# Nanobody swaps against Stage V sporulation protein S

The target is bacterial Stage V sporulation protein S.

Target sequence: MDVLKVSAKSSPNSVAGALAGVLRERGGAELQAIGAGALNQAVKAVAIARGFVAPSGVDLVCIPAFTDIQIDGEERTAIKLIVEPR

Starting nanobody, numbered sequentially rather than by an antibody scheme: QVQLVESGGGLVQPGGSLRLSCAASGFITKYTVDNWVRQPPGKGLEWVSGIVVKSGIITYADSVEGRFTIIRDNDKKMVYLQMTSLKTEDTAVYYCARYDHRYFDGDNDHEGQGTQVTVSS

Structure prediction before any mutation:
């Protein structure tokens, strides 16, 4: 599954475009966000991506979960959003 | 290495048209999005439009949809922003930006130097 990493500075529209492209190619994707600002942008990106895939008859859901990731050799807890068609 | 150079800014009257250009070279992936962002006087950065380089998916801000068109010429490695029906609120420094959504920090994002667009009578 392709992983998109989202920060508080990310453009939700830009992330949504990349997300829609991955969904078209692979049929599923994961967004990862650390902290509230990044999560806000990630959720917005999913909402926007629904508009890009709806004309193809695709209805997206996202499933939030905790995940541990490595940044610079240190483990950090992140939220992942598993994005897939319903 | 990613390099972005904007041009095409200027002074234009309301209702006028202008085409911005960005020479955009460097490594691209399926995650790469080329974008136009702008900074109006005394305000923060505002995202305007983006194109996913490999898939061709195009996005626009609500405030410019129907008036602005983003275009990418892959052979020339150019990204354009065709602006029409310009309004005074479109006055801003416009930046070409490449975002690669594989990293948490924005340090791998690239922006150009900016080009000034002034819409005034």

Every structure and binding outcome here is a computational prediction, not a measurement.

## Candidate 1

Following p.Tyr99Asp, how does the binder compare with the starting design?

Prediction: It binds better. Tyr99 only grazes target Ser11 and Ser14, whereas Asp99 hydrogen-bonds to Ser14. A compact carboxylate seems well suited to that hydroxyl. This becomes the running best.

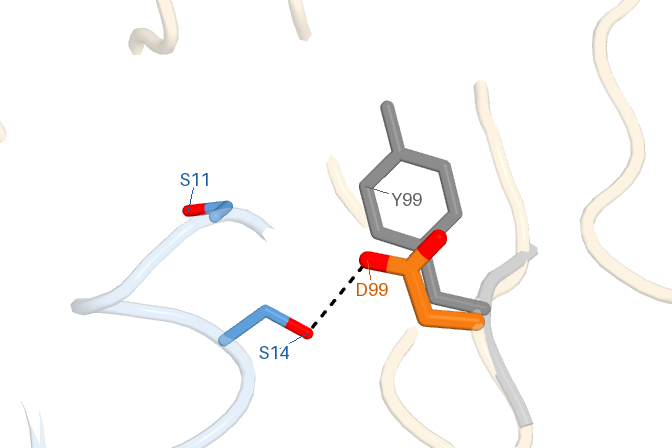
p.Tyr99Asp, with the old side chain gray, the new one orange, and target Ser11 and Ser14 blue. Only one of the repeated predictions is pictured each time, with dashes for its possible hydrogen bonds; the text follows the consensus of the predictions, so the two can differ.

## Candidate 2

What is p.Tyr31Val + p.Arg102Trp likely to do to binding?

Prediction: Likely diminish it, so neither swap stays. Val31 keeps tyrosine's contact with target Leu4 but loses Val22 and the hydrogen bond to Asp2. Trp102, like arginine, only brushes target Lys5. New contacts elsewhere do not compensate, and either swap could be responsible.

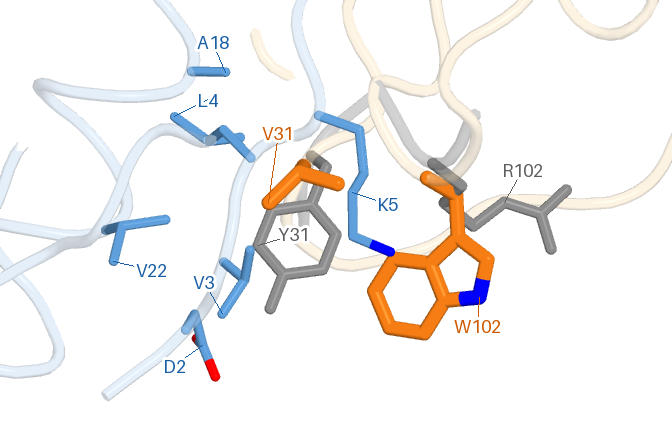
p.Tyr31Val + p.Arg102Trp near target Asp2, Leu4, Lys5 and Val22.

## Candidate 3

Does p.Asp99Tyr + p.His101Val favour or disfavour binding?

Prediction: It strongly disfavours binding and is dropped. In the running best, both residues hydrogen-bond to target Ser14, while His101 also rests against target Leu4 and Val15 and pairs backbones with Lys5. The variant cannot be placed reliably, perhaps because both Ser14 partners are replaced.

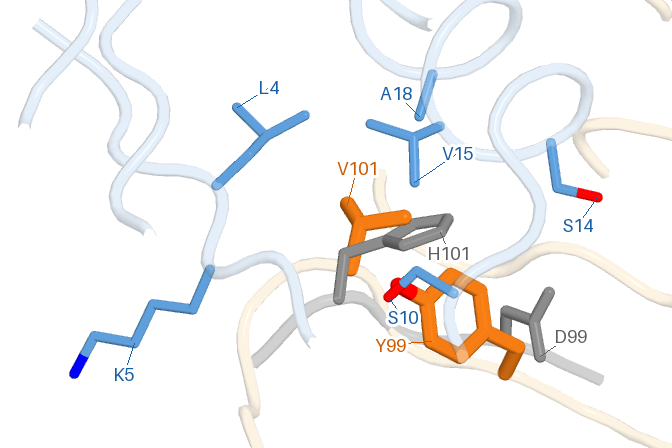
p.Asp99Tyr + p.His101Val with target Leu4, Lys5, Ser14 and Val15.

## Candidate 4

Would p.Val33Asn + p.Thr59Ser make the binder better?

Prediction: Probably not; it looks worse, and the running best stands. Asn33 keeps valine's contact with target Ser14 and adds hydrogen bonds to its side chain and backbone. Ser59, like threonine, meets target Phe52. Burying an amide may cost more than those bonds repay, or threonine's methyl may matter.

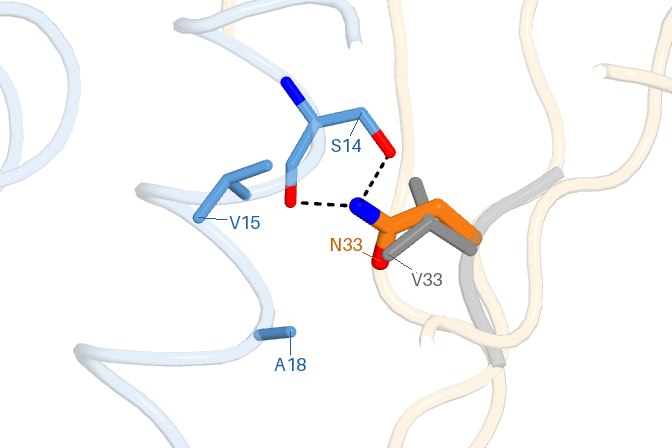
p.Val33Asn beside target Ser14, Val15 and Ala18.

## Candidate 5

After p.His101Leu + p.Phe104Asn, how does the binder compare with the running best?

Prediction: It binds far worse and is discarded. No dependable bound arrangement emerges. Leucine cannot reproduce histidine's side-chain hydrogen bond to target Ser14, and asparagine lacks the ring that lies against target Lys5, Gln32, Ile34, Ile69 and Ile71. Either loss could unseat the binder.

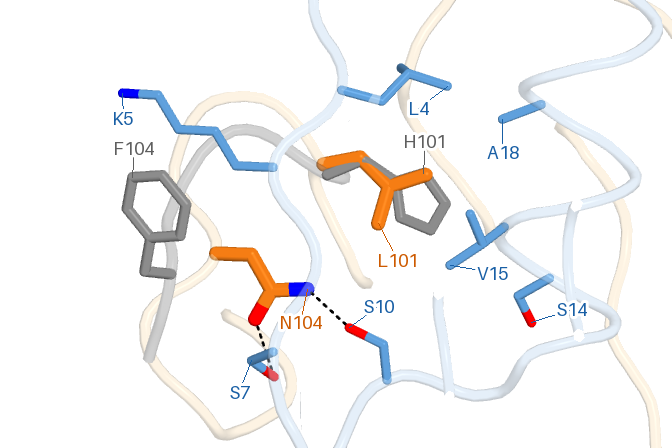
p.His101Leu + p.Phe104Asn with target Leu4, Lys5, Ser7 and Ser14.

## Candidate 6

What is p.Phe104Trp likely to do to binding?

Prediction: Likely diminish it, so Phe104 stays. Tryptophan touches the same target residues and adds Ala33. The contacts do not explain the decline, though the larger ring may fit this isoleucine-rich patch less comfortably.

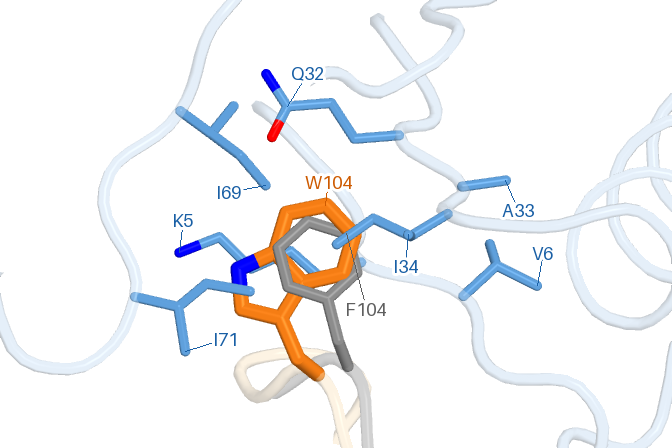
p.Phe104Trp among target Gln32, Ala33, Ile34, Ile69 and Ile71.

## Candidate 7

Does p.Lys30Trp favour or disfavour binding?

Prediction: It disfavours binding and is not kept. Lys30 forms salt bridges with target Asp2 and Glu25, despite the positive Arg26 nearby. Tryptophan merely leans on Glu25, which suggests that charge serves this site better than bulk.

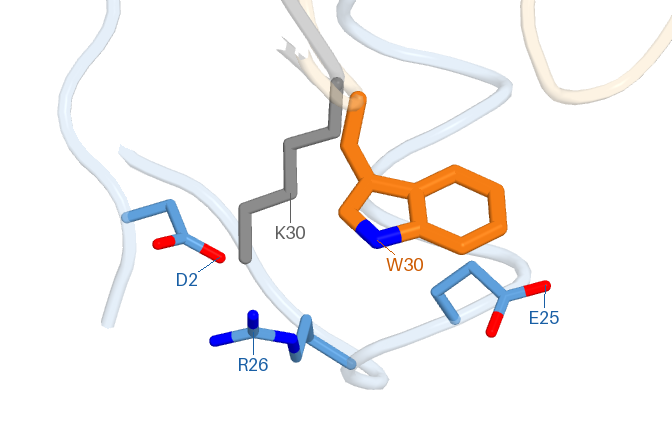
p.Lys30Trp near target Asp2, Glu25 and Arg26.

## Candidate 8

Would p.Ser55Phe + p.Arg102Tyr make the binder better?

Prediction: Probably not; it looks worse, and both swaps are dropped. Ser55 scarcely reaches target Gly21, while Phe55 settles against Gly21 and Glu25. Tyr102 stays at the fringe of target Lys5. Added aromatic surface brings no net benefit, and the contacts give no clear reason why.

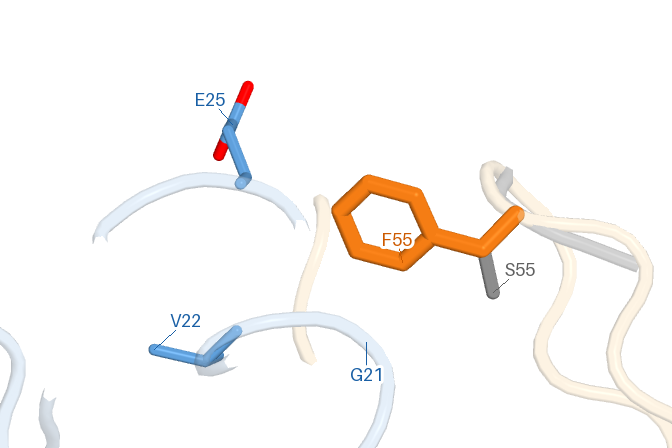
p.Ser55Phe beside target Gly21, Val22 and Glu25.

## Candidate 9

Following p.Tyr31Leu + p.Phe104Tyr, how does the binder compare with the running best?

Prediction: It binds better and becomes the running best. Leu31 retains nonpolar contact with target Leu4, giving up Asp2 and Val22. Tyr104 preserves the ring's contacts and adds a hydrogen bond to target Gln32. Binder Asn35 also gains a hydrogen bond to target Ser14, and Asp99 nestles against that serine. Neither swap can be credited alone.

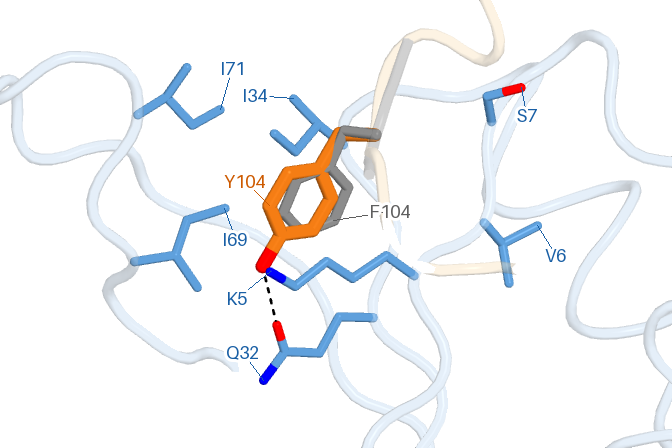
p.Phe104Tyr among target Lys5, Gln32, Ile34, Ile69 and Ile71.

## Candidate 10

What is p.Leu31Met + p.Val52Ser likely to do to binding?

Prediction: Likely diminish it, so neither is kept. Met31 still meets target Leu4, but Ser52 largely loses valine's contact with target Gly17, and binder His101 loses its hydrogen bond to target Ser14. Glycine leaves an open helix surface that valine may cover better, though methionine could share the blame.

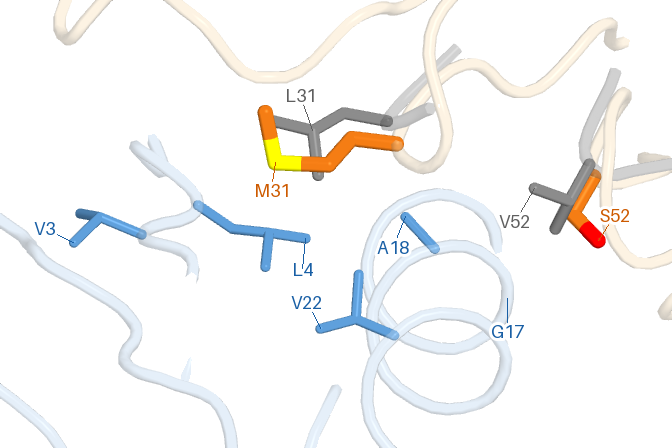
p.Leu31Met + p.Val52Ser near target Leu4, Gly17 and Ala18.

## Candidate 11

Does p.Ile57Asn + p.Tyr104Ile favour or disfavour binding?

Prediction: It strongly disfavours binding and is discarded. Ile57 lies along the target helix at Ala20, Gly21 and Arg24, which Asn57 hardly reaches. Ile104 keeps tyrosine's neighbours and adds target Ala33, but loses the Gln32 hydrogen bond. Poorer helix coverage and the missing ring may both contribute.

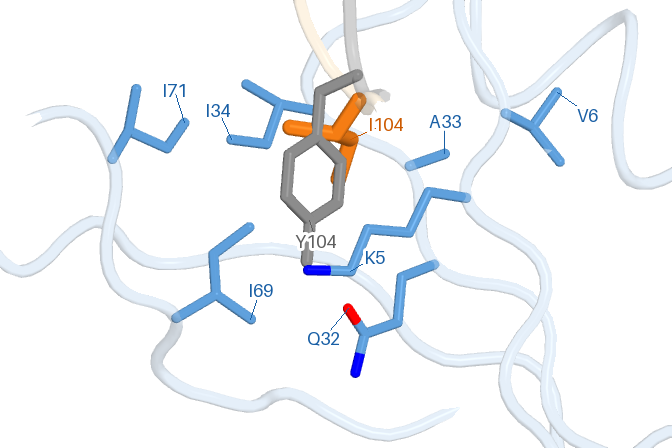
p.Tyr104Ile among target Gln32, Ala33, Ile34, Ile69 and Ile71.

## Candidate 12

Would p.Thr29Ser + p.Tyr104Phe make the binder better?

Prediction: Probably not; it looks unchanged, and the running best stands. Binder position 29 makes no lasting target contact with either residue. Phe104 occupies the same patch without hydrogen-bonding to target Gln32. That bond therefore seems dispensable, hinting that Leu31 matters more in candidate 9.

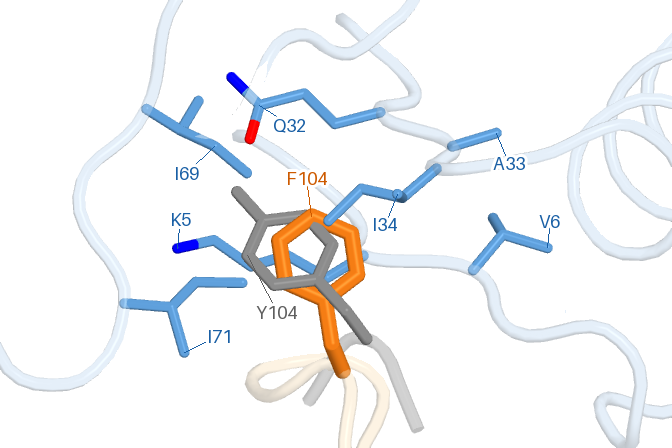
p.Tyr104Phe among target Lys5, Gln32, Ile34, Ile69 and Ile71.

## Candidate 13

After p.Asn35Ile + p.Arg102Asn, how does the binder compare with the running best?

Prediction: It binds far worse and is dropped. Ile35 touches target Ser14 but cannot replace asparagine's hydrogen bond. The binder shifts, and its Asp99 also loses its bond to Ser14. Since position 102 still only skims target Lys5, disruption around Ser14 is the likelier cause, though it is not isolated.

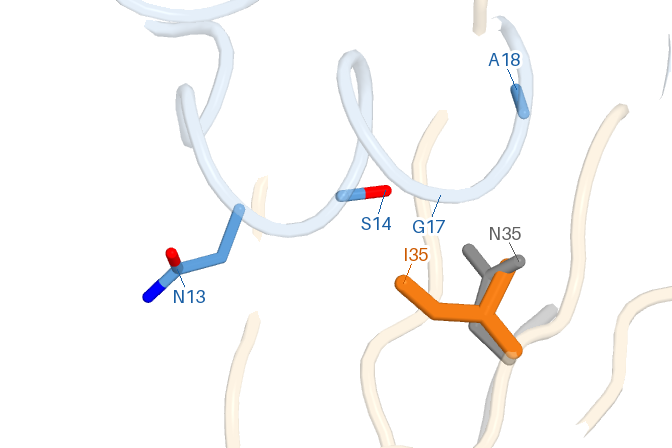
p.Asn35Ile near target Asn13, Ser14, Gly17 and Ala18, with the old binder laid onto the new pose.

## Candidate 14

What is p.Leu31Asn likely to do to binding?

Prediction: Likely diminish it, so Leu31 stays. Asparagine still contacts target Leu4, but a polar amide is probably a poorer partner for that hydrocarbon side chain. Binder His101 also loses its hydrogen bond to target Ser14.

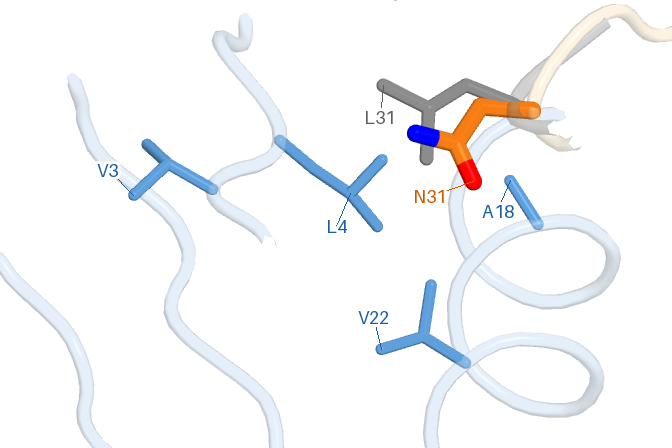
p.Leu31Asn beside target Val3, Leu4, Ala18 and Val22.

## Candidate 15

Does p.Asp99Thr favour or disfavour binding?

Prediction: It disfavours binding, so Asp99 stays. Threonine gives up aspartate's hydrogen bond and only grazes target Ser14, and binder His101 loses its hold on that serine too. A new backbone hydrogen bond from binder Gly106 to target Ser7 does not compensate. Aspartate's reach or charge appears to matter beyond simple polarity.

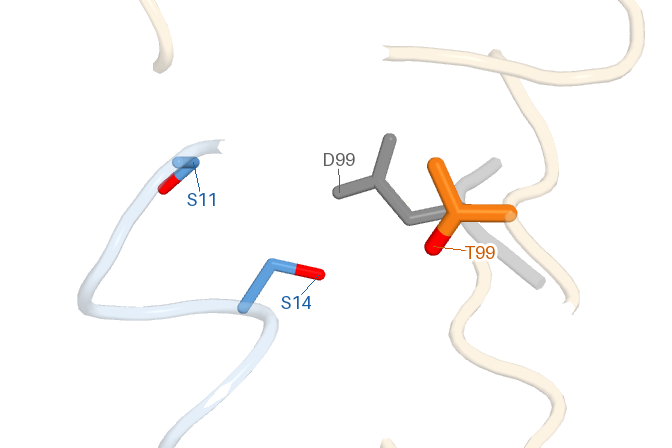
p.Asp99Thr near target Ser11 and Ser14.

## Candidate 16

Would p.Arg102Ser + p.Tyr104Phe make the binder better?

Prediction: Probably, yes, and it becomes the running best. Ser102, like arginine, hardly meets target Lys5. Phe104 loses the hydrogen bond to target Gln32 and adds contact with Val6, while binder Asp107 gains hydrogen bonds to target Ser7 and Ser10. Because p.Tyr104Phe looks neutral in candidate 12, Ser102 is the likelier contributor, perhaps by letting the binder loop settle differently.

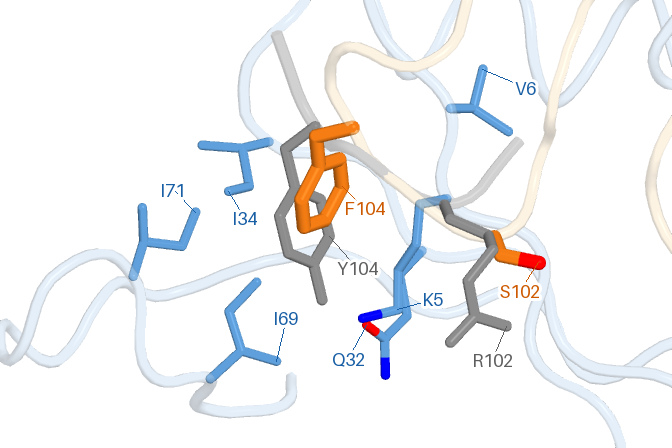
p.Arg102Ser + p.Tyr104Phe with target Lys5, Val6, Gln32 and Ile34.

## Candidate 17

Following p.Lys30Gln + p.Asp107Tyr, how does the binder compare with the running best?

Prediction: It binds far worse and is discarded. Gln30 loses lysine's salt bridge to target Asp2. Asp107 hydrogen-bonds to target Ser7, Lys9 and Ser10, whereas tyrosine only brushes that loop. The binder shifts, shedding contacts with target Ser14, Gly17 and Arg24. Both charged residues may help orient it, but their effects are not separated here.

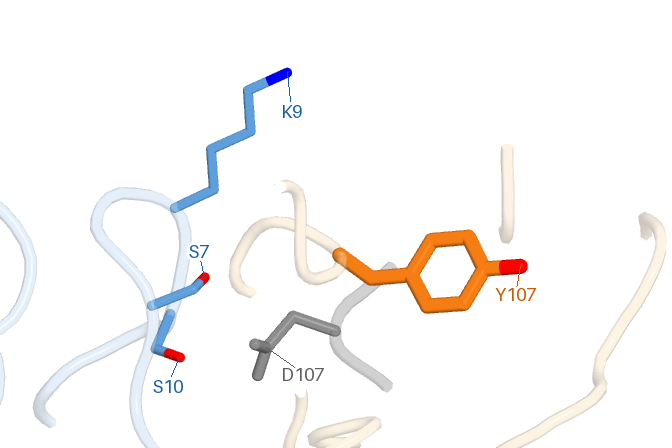
p.Asp107Tyr beside target Ser7, Lys9 and Ser10.

## What does this target want from a binder?

Candidate 16 is the overall best, predicted to bind far better than the start. Its net changes are p.Tyr31Leu + p.Tyr99Asp + p.Arg102Ser.

Final sequence: QVQLVESGGGLVQPGGSLRLSCAASGFITKLTVDNWVRQPPGKGLEWVSGIVVKSGIITYADSVEGRFTIIRDNDKKMVYLQMTSLKTEDTAVYYCARDDHSYFDGDNDHEGQGTQVTVSS

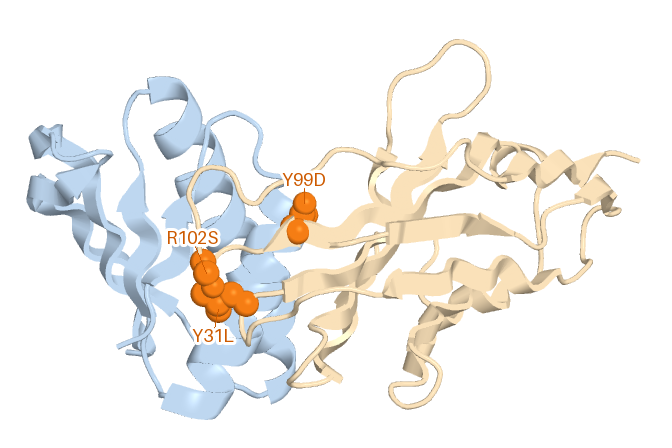
The final complex, with the target pale blue, the binder pale orange and side chains that differ from the start as orange spheres.

The predictions favour hydrogen-bonding partners around target Ser14, supplied by binder Asn35, Asp99 and His101, with His101 also pairing backbones with target Lys5. At binder position 104, they favour phenylalanine or tyrosine against target Ile34, Ile69 and Ile71.

They also favour aliphatic binder residues: Leu31 on target Leu4, and Val33, Val52 and Ile57 along the target helix. Positive binder Lys30 suits target Asp2, negative binder Asp107 suits the target's Ser7 to Ser10 loop, and a small serine appears useful at binder position 102. Several of these preferences rest on paired swaps and are less certain.

The predictions argue against tryptophan at binder positions 30 and 104, polar replacements for the aliphatic contacts, and nonpolar replacements for the Ser14 hydrogen-bonding partners. Extra contacts alone do not ensure better predicted binding.